Researcher: The target, a putative bacterial endonuclease, ends in a phenylalanine, the last of five aromatic residues in a row. The binder is an antibody Fv.

Target sequence: MNATFYILYSNDADKYYIGHTTEPIKERLRKHLSNHDGFTAKYKDWTIIYTEEYATKELAYQRERQVKAWKSRKKIARFFFYF

Starting binder: VH: QVQLPESGPRLVKPSETLSLTCSVSGESISSNYDSWTWIRQHPGKGLEWIGNIFHNRFTNYSPSLKTRLTISIDTSKNQFYLRLNSATAADTAVYYCAREKATGKGSPGGYQGMGVWGQGTTVTVSS VL: DIVMTQSPLSLPVTPGEPASISCRSSQSLLDSNGINFLDWYLQKPGQSPQLLIYLASNRASGVPDRFSGSGSGTYFTLKISRVEAEDVGVYYCMQSNEDPDTFGQGTKVEIK

Predicted starting complex, target first:
């Protein structure tokens, strides 16, 4: 089962969100924008800025934990912001 | 080949804004993955990271300066800027700009550090 | 903020001798990708800093092979196998593992 590691960014919040999903990435984004009661629910301008594909959910989750452990907004911008 | 001369007023009065320009030559400031960095060095002291900016205007600031600090970029002029509001004598320093280079998507292993620095400009905050 | 502590702060050397500078961080600089975000810079008298070593052990372009870096986690070493007169100045370690980037206090290397 394929899984996606992804990063969202909101210009309005000036923040990023790091996650993984086994769903199509556009469906996951739609859920962040409409029904999520957490971190991303306050803003409607979240966009997908980065994805990586993995063969399993466990690998995608491992990547999510790895990147979350960076604790560096600068590293996130340097290596993932391509716009 | 790549050069980063700093420029701006060398004397700033307390409570006024410290403003500096870094002019980039020999390379486009719109380069992939590179960040454009301000560093300062107080008299007789070591180096202090101030903040950086990417060509897409994404910025990161030292927490100790964040409330007074603005870093901006003008890609058409190939320049980036430092503004530090409400200057005090504690802001007296040599100010450097630098290019922090990286390569490779999604991998910190492509990081290559600050390989190019400006010559530095001394700013004195005094009455 | 990660505190970077260098030792020694002053290092008088005789040309031709080896030199060694250590840098200790208050937290591990080994990131979740297995990479140590520790760089070394040299500031020669009257000059801007110049990069010597990045990611603990990689020599920057144009840096002589007498310079080497090693270490991992919280303890790192810069070695000069044979000091030359042009190597005098202040050496700084810097971490970029967590925001904000922070420097050590510097090690002044001078000819005795």
């Amino acid at each position: 089962m394929n899984a996606t590691f992804y990063i969202l960014y909101s210009n309005d919040a000036d923040k990023y969100y790091i996650g993984h999903t086994t769903e199509p990435i556009k469906e996951r984004l739609r859920k962040h924008l409409s029904n999520h009661d957490g971190f991303t629910a306050k803003y409607k301008d979240w966009t997908i800025i980065y994805t990586e594909e993995y063969a399993t959910k466990e690998l995608a989750y491992q990547r999510e934990r790895q990147v979350k452990a960076w604790k560096s907004r600068k590293k996130i911008a340097r290596f993932f912001f391509y716009f | 080949q790549v050069q980063l001369p700093e420029s701006g007023p060398r004397l700033v009065k307390p409570s006024e804004t410290l403003s500096l320009t870094c002019s980039v030559s020999g390379e486009s400031i719109s380069s992939n993955y590179d960040s454009w960095t301000w560093i300062r060095q107080h008299p007789g002291k070591g180096l202090e990271w101030i903040g950086n900016i990417f060509h897409n205007r994404f910025t990161n600031y030292s927490p100790s300066l964040k409330t007074r600090l603005t870093i901006s970029i003008d890609t058409s002029k190939n320049q980036f800027y430092l503004r530090l509001n409400s200057a005090t004598a504690a802001d007296t320093a040599v100010y450097y700009c630098a290019r922090e280079k990286a390569t490779g998507k999604g991998s910190p292993g492509g990081y290559q550090g600050m390989g190019v620095w400006g010559q530095g400009t001394t700013v004195t905050v005094s009455s | 903020d990660i505190v970077m502590t260098q030792s020694p702060l002053s290092l008088p050397v005789t040309p031709g001798e080896p030199a060694s500078i250590s840098c200790r961080s208050s937290q591990s600089l080994l990131d979740s990708n297995g990479i140590n975000f520790l760089d070394w810079y040299l500031q020669k008298p009257g000059q801007s800093p110049q990069l010597l070593i990045y990611l603990a052990s990689n020599r920057a372009s144009g840096v002589p092979d007498r310079f080497s870096g090693s270490g991992s986690g919280t303890y790192f070493t810069l070695k000069i196998s044979r000091v030359e007169a042009e190597d005098v100045g202040v050496y700084y370690c810097m971490q970029s593992n967590e925001d904000p980037d922070t420097f050590g206090q510097g090690t002044k290397v001078e000819i005795k």

How do they meet?

Modeller: Every structure and binding outcome here is a prediction, with no measured affinity behind it. H: and L: mark the antibody's heavy and light chains, each numbered sequentially, and unprefixed residues are the target's.

In CDR-H2, H:F54 and H:F58 lie against the helix bearing A77, while H:Y33 in CDR-H1 rests on Y82. The acidic H:E100, L:D31 and L:D101 pair with the basic patch of K74, K75 and R78.

Researcher: In the first round, is binding preserved, improved or reduced following H:S30T with H:F54Y?

Modeller: Reduced, the prediction says. H:S30 has no stable contact, H:F54 sits against A77 and R78, and the variant cannot be placed reliably. The added hydroxyl may suit that packing poorly, but either substitution could be responsible.

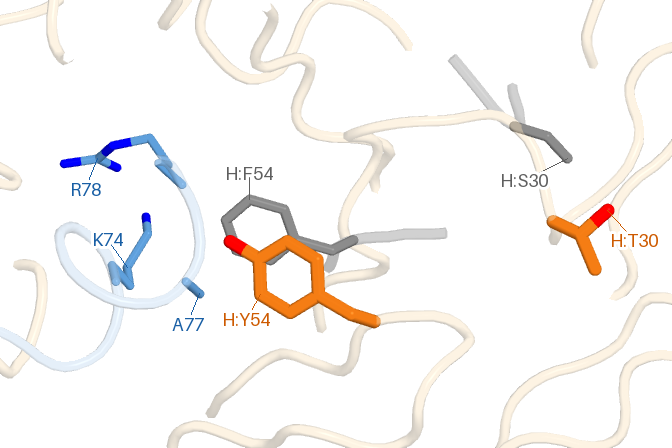
H:F54Y and H:S30T near target K74, A77 and R78, with old side chains gray, new ones orange and target residues blue. In every panel, a dashed line is a polar contact in that particular model; only those that persist from model to model count as bonds in the text.

Researcher: What does H:H55R do to binding?

Modeller: It strengthens predicted binding and is carried forward. This CDR-H2 histidine only grazes F83, and the longer, positively charged arginine finds no lasting partner, so the contacts don't explain the gain.

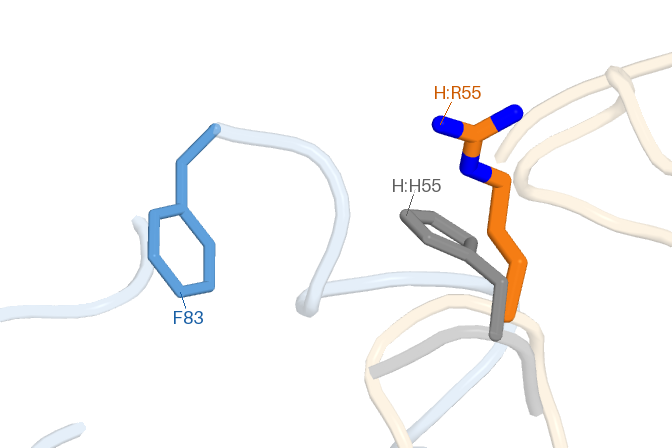
H:H55R beside target F83.

Researcher: Which direction does binding move with H:K105Y and L:E98K?

Modeller: Downward, as computed. H:K105 in CDR-H3 brushes Y50, F79 and Y82, while L:E98 in CDR-L3 skims K71 and S72. The variant has no dependable pose. A lysine near K71 might be repelled, though its effect is not separated from the tyrosine's.

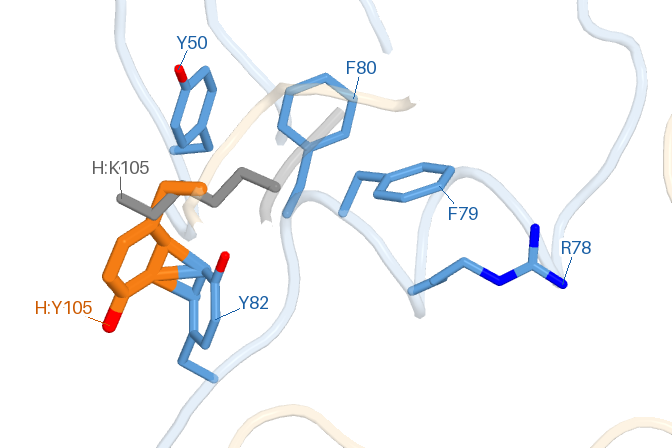
H:K105Y with target Y50, R78, F79, F80 and Y82.

Researcher: Would the H:N56F variant be preferred over the best design so far?

Modeller: No, the reference is predicted to bind far better. The CDR-H2 asparagine just reaches F81, and with phenylalanine the binder's placement becomes uncertain. A ring seems a natural partner for the aromatic tail, but perhaps this version of the binder cannot accommodate it.

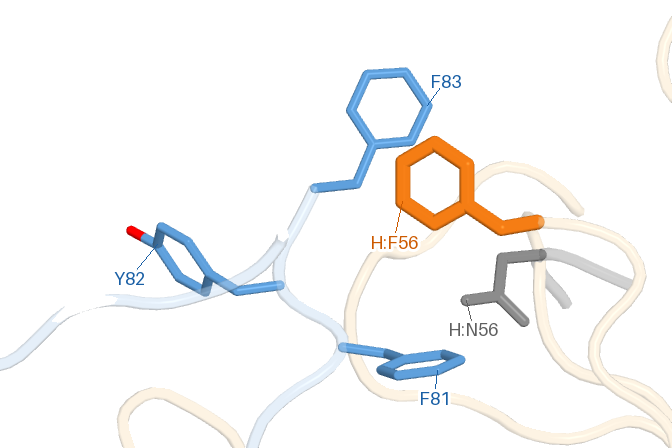
H:N56F with target F81, Y82 and F83.

Researcher: Does H:G104Y bring about stronger binding?

Modeller: No, modelled binding weakens. Neither residue keeps up a contact with the target, so the cause is unclear. Glycine may allow CDR-H3 a backbone shape that tyrosine resists.

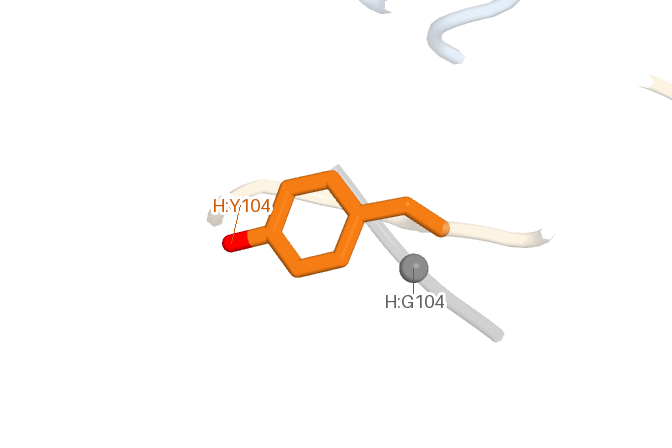
H:G104Y, with no target residue close enough to draw.

Researcher: Predict the outcome of L:S32L with L:F37Y on complex formation.

Modeller: It is predicted to be strongly disfavoured. In CDR-L1, L:S32 hydrogen-bonds to W70 and the backbone of Q66, and L:F37 lies against K75. No trustworthy pose emerges for the variant. Leucine lacks serine's bonding hydroxyl, which may matter, but the tyrosine could contribute too.

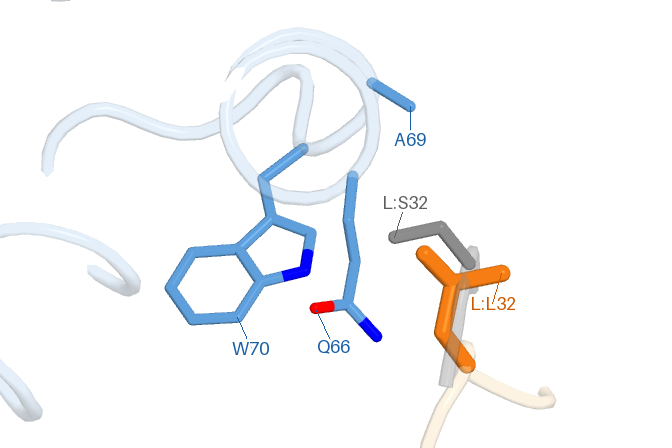
L:S32L with target Q66, A69 and W70.

Researcher: Is binding preserved, improved or reduced following L:N33E with L:N97Y?

Modeller: Predicted binding is reduced. L:N33 rests on Q66, and the glutamate adds a hydrogen bond there and a salt bridge to R63. H:R55 also engages F83. But L:N97 in CDR-L3 hydrogen-bonds to K75, whereas the tyrosine only skims K75 and S72. The salt bridge from L:D31 to K75 goes too, as do the bonds from L:S32 to Q66 and W70. That polar network seems worth more than the gains.

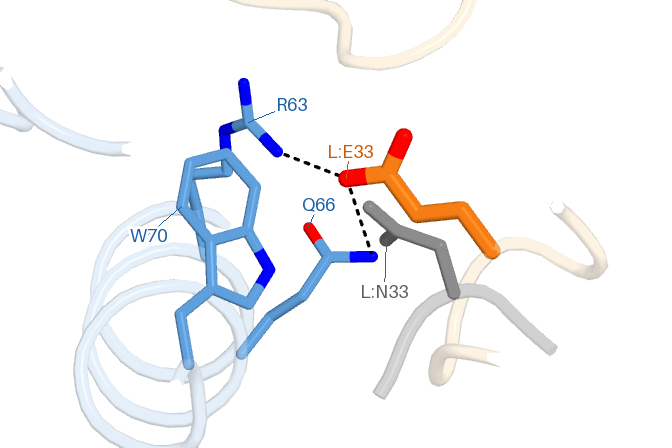
L:N33E with target R63, Q66 and W70.

Researcher: What does H:Y33A do to binding?

Modeller: It weakens it in the model. Alanine still touches Y82, but a methyl group offers much less surface than an aromatic ring, which probably accounts for the loss.

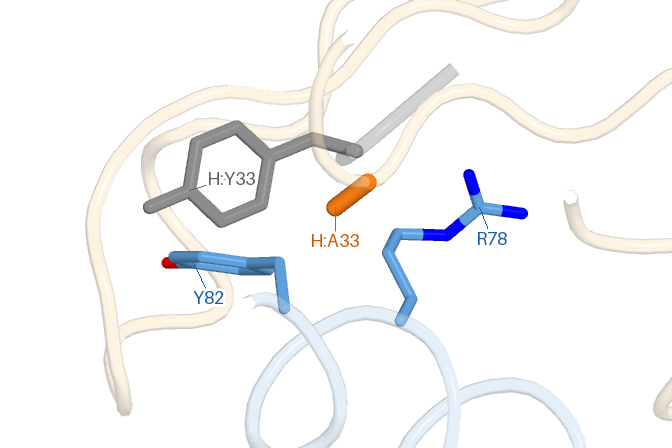
H:Y33A with target R78 and Y82.

Researcher: Which direction does binding move with H:S107K?

Modeller: Sharply downward, by prediction. This CDR-H3 serine makes only glancing contact with F79, and the lysine variant has no reliable placement. A long, positive side chain may be unwelcome so near the target's basic patch.

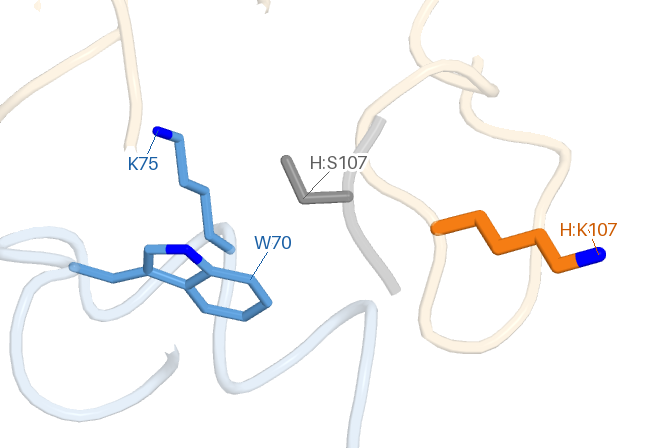
H:S107K laid onto the earlier design's pose, with target W70 and K75.

Researcher: Would a variant with H:N32I and L:D101M be preferred over the best design so far?

Modeller: No, the reference has much better computed binding. H:N32 in CDR-H1 leans on Y82, and L:D101 in CDR-L3 forms a salt bridge with K74. The variant's pose is unresolved. Neutral methionine cannot keep that bridge, a plausible cost, although the isoleucine may share the blame.

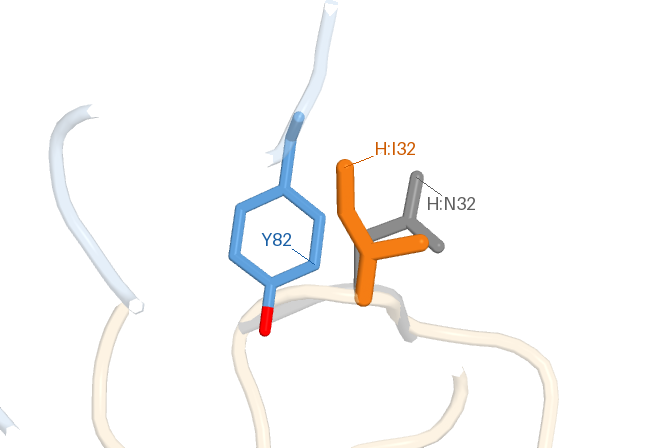
H:N32I laid onto the earlier design's pose, with target Y82.

Researcher: Does H:N32G with H:F54Y bring about stronger binding?

Modeller: No, predicted binding weakens greatly. Glycine removes the side chain beside Y82, and tyrosine adds a polar group to the ring lying on K74, A77 and R78. Again no pose can be trusted. Each position has now featured in two losses, but neither has been changed alone.

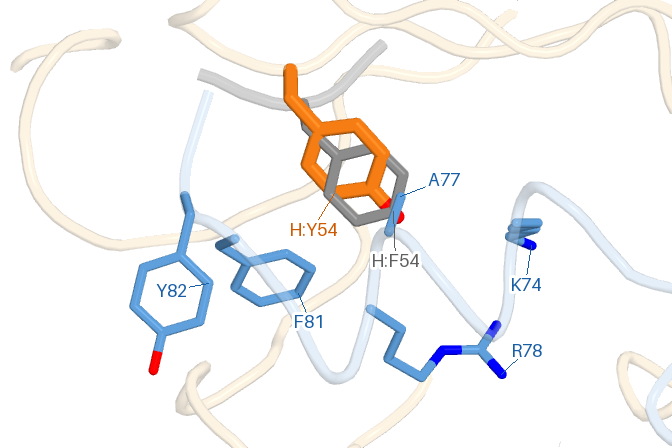
H:F54Y with target K74, A77, R78, F81 and Y82.

Researcher: Predict the outcome of H:D34A with L:E98Y on complex formation.

Modeller: It is predicted to be favoured, and both substitutions are kept. H:D34 in CDR-H1 has no regular partner, while the alanine just reaches Y82. The tyrosine trades the glutamate's faint contact with K71 and S72 for an equally faint one with K74.

Elsewhere, the backbone of L:S96 gains hydrogen bonds to K74 and R78, and L:D99 settles against K74, though H:E100 loses its salt bridge to that lysine. The benefit may come from this rearrangement, or from removing a charge near the aromatic tail. Neither substitution can be credited alone.

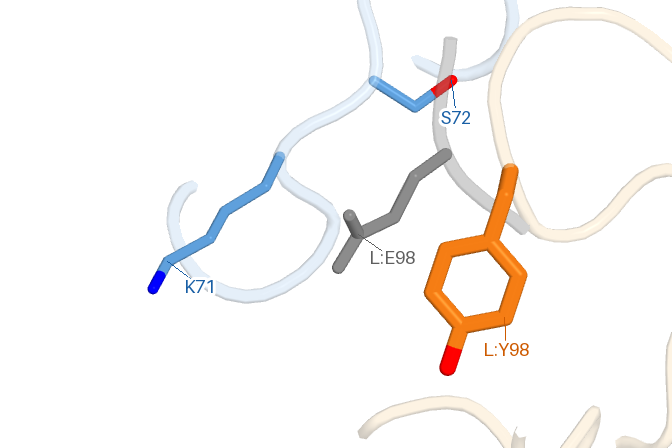
L:E98Y with target K71 and S72.

Researcher: Is binding preserved, improved or reduced following H:A34V with H:N56F?

Modeller: Improved, according to the model, making this the best design so far. The pose shifts. Where alanine grazed Y82, valine lies against F83, and the backbones of H:V34 and H:Y33 hydrogen-bond to that of F83. H:N56 had rested on F83, whereas the phenylalanine sits against I49 and F81, its backbone bonding to N11.

H:S30 also meets F83, and H:S35 meets Y82. In exchange, H:Y33 leaves Y82, H:F54 leaves R78, and H:R55 loses its bond to the Y82 backbone. Since H:N56F alone fared badly earlier, its effect appears to depend on context, perhaps on a hydrophobic residue at heavy position 34 giving F83 another seat.

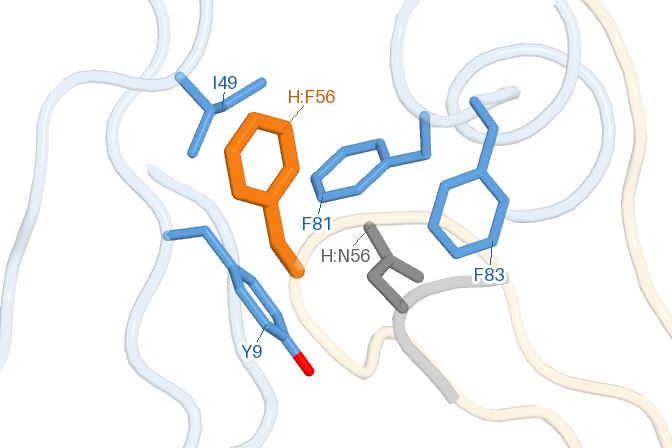
H:N56F with target Y9, I49, F81 and F83.

Researcher: What does H:S30G with H:A102P do to binding?

Modeller: It greatly weakens predicted binding. H:S30 lies against F83, which glycine hardly reaches. In CDR-H3, H:A102 rests on Y82, but the proline meets R78 instead. H:V34 loses its packing on F83, and H:S35 and H:F54 lose Y82. H:Y33 returns to Y82 and H:F54 to R78, while H:T103 meets F79. These gains apparently cannot offset the looser hold on the tail, whichever substitution causes it.

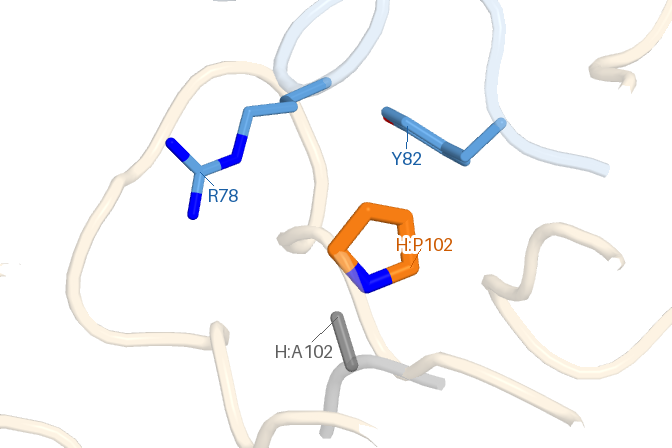
H:A102P with target R78 and Y82.

Researcher: Which direction does binding move with H:S30T?

Modeller: Far downward, as modelled. Threonine fails to keep serine's contact with F83, and the pose shifts. H:Y33 and H:V34 lose their backbone bonds to F83, and the valine no longer rests on it. H:F54 gains packing on R78, and H:N60 on R73 and K74, evidently without compensating. Threonine's extra methyl may disturb the fit of CDR-H1, which would also agree with the first round.

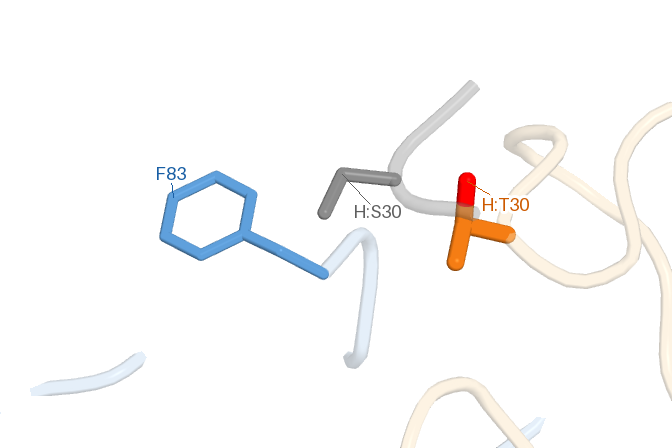
H:S30T beside target F83.

Researcher: Which design is best overall?

Modeller: The one from round thirteen, carrying H:D34V, H:H55R, H:N56F and L:E98Y relative to the start. It is predicted to bind far better than the starting antibody, with a confidently modelled interface.

Final binder: VH: QVQLPESGPRLVKPSETLSLTCSVSGESISSNYVSWTWIRQHPGKGLEWIGNIFRFRFTNYSPSLKTRLTISIDTSKNQFYLRLNSATAADTAVYYCAREKATGKGSPGGYQGMGVWGQGTTVTVSS VL: DIVMTQSPLSLPVTPGEPASISCRSSQSLLDSNGINFLDWYLQKPGQSPQLLIYLASNRASGVPDRFSGSGSGTYFTLKISRVEAEDVGVYYCMQSNYDPDTFGQGTKVEIK

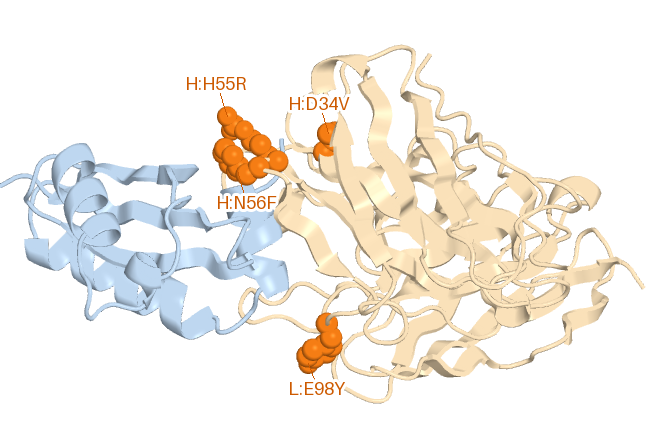
The whole final complex, with the target pale blue, the binder pale orange and side chains that differ from the start as orange spheres.

Researcher: What does this target want from a binder?

Modeller: The predictions favour a close hold on the aromatic tail. F83 is cradled by the small H:S30, the hydrophobic H:V34, H:W36 and framework H:I73, and by H:R55, with backbone hydrogen bonds from H:Y33 and H:V34. Y82 lies against the small H:S35 and H:A102 and bonds to H:E100.

Beside that, they favour aromatic rings in CDR-H2: H:F54 on A77, F81 and Y82, H:F58 across Y9, Y16, R73, A77 and F81, and H:F56 on I49 and F81, the last supported only alongside H:V34. The basic patch suits acidic and polar partners, with H:E100 and L:S96 at R78, L:D99 and L:D101 at K74, and L:S32 and L:N33 at K75.

They argue against threonine at H:S30 and against bulk at H:G104 or H:S107, and alanine at H:Y33 scored a predicted loss in the earlier pose. Less certainly, since these changes came in pairs, they discourage tyrosine at H:F54, proline at H:A102, replacing H:N32, and trading the light chain's polar contacts for large hydrophobic side chains.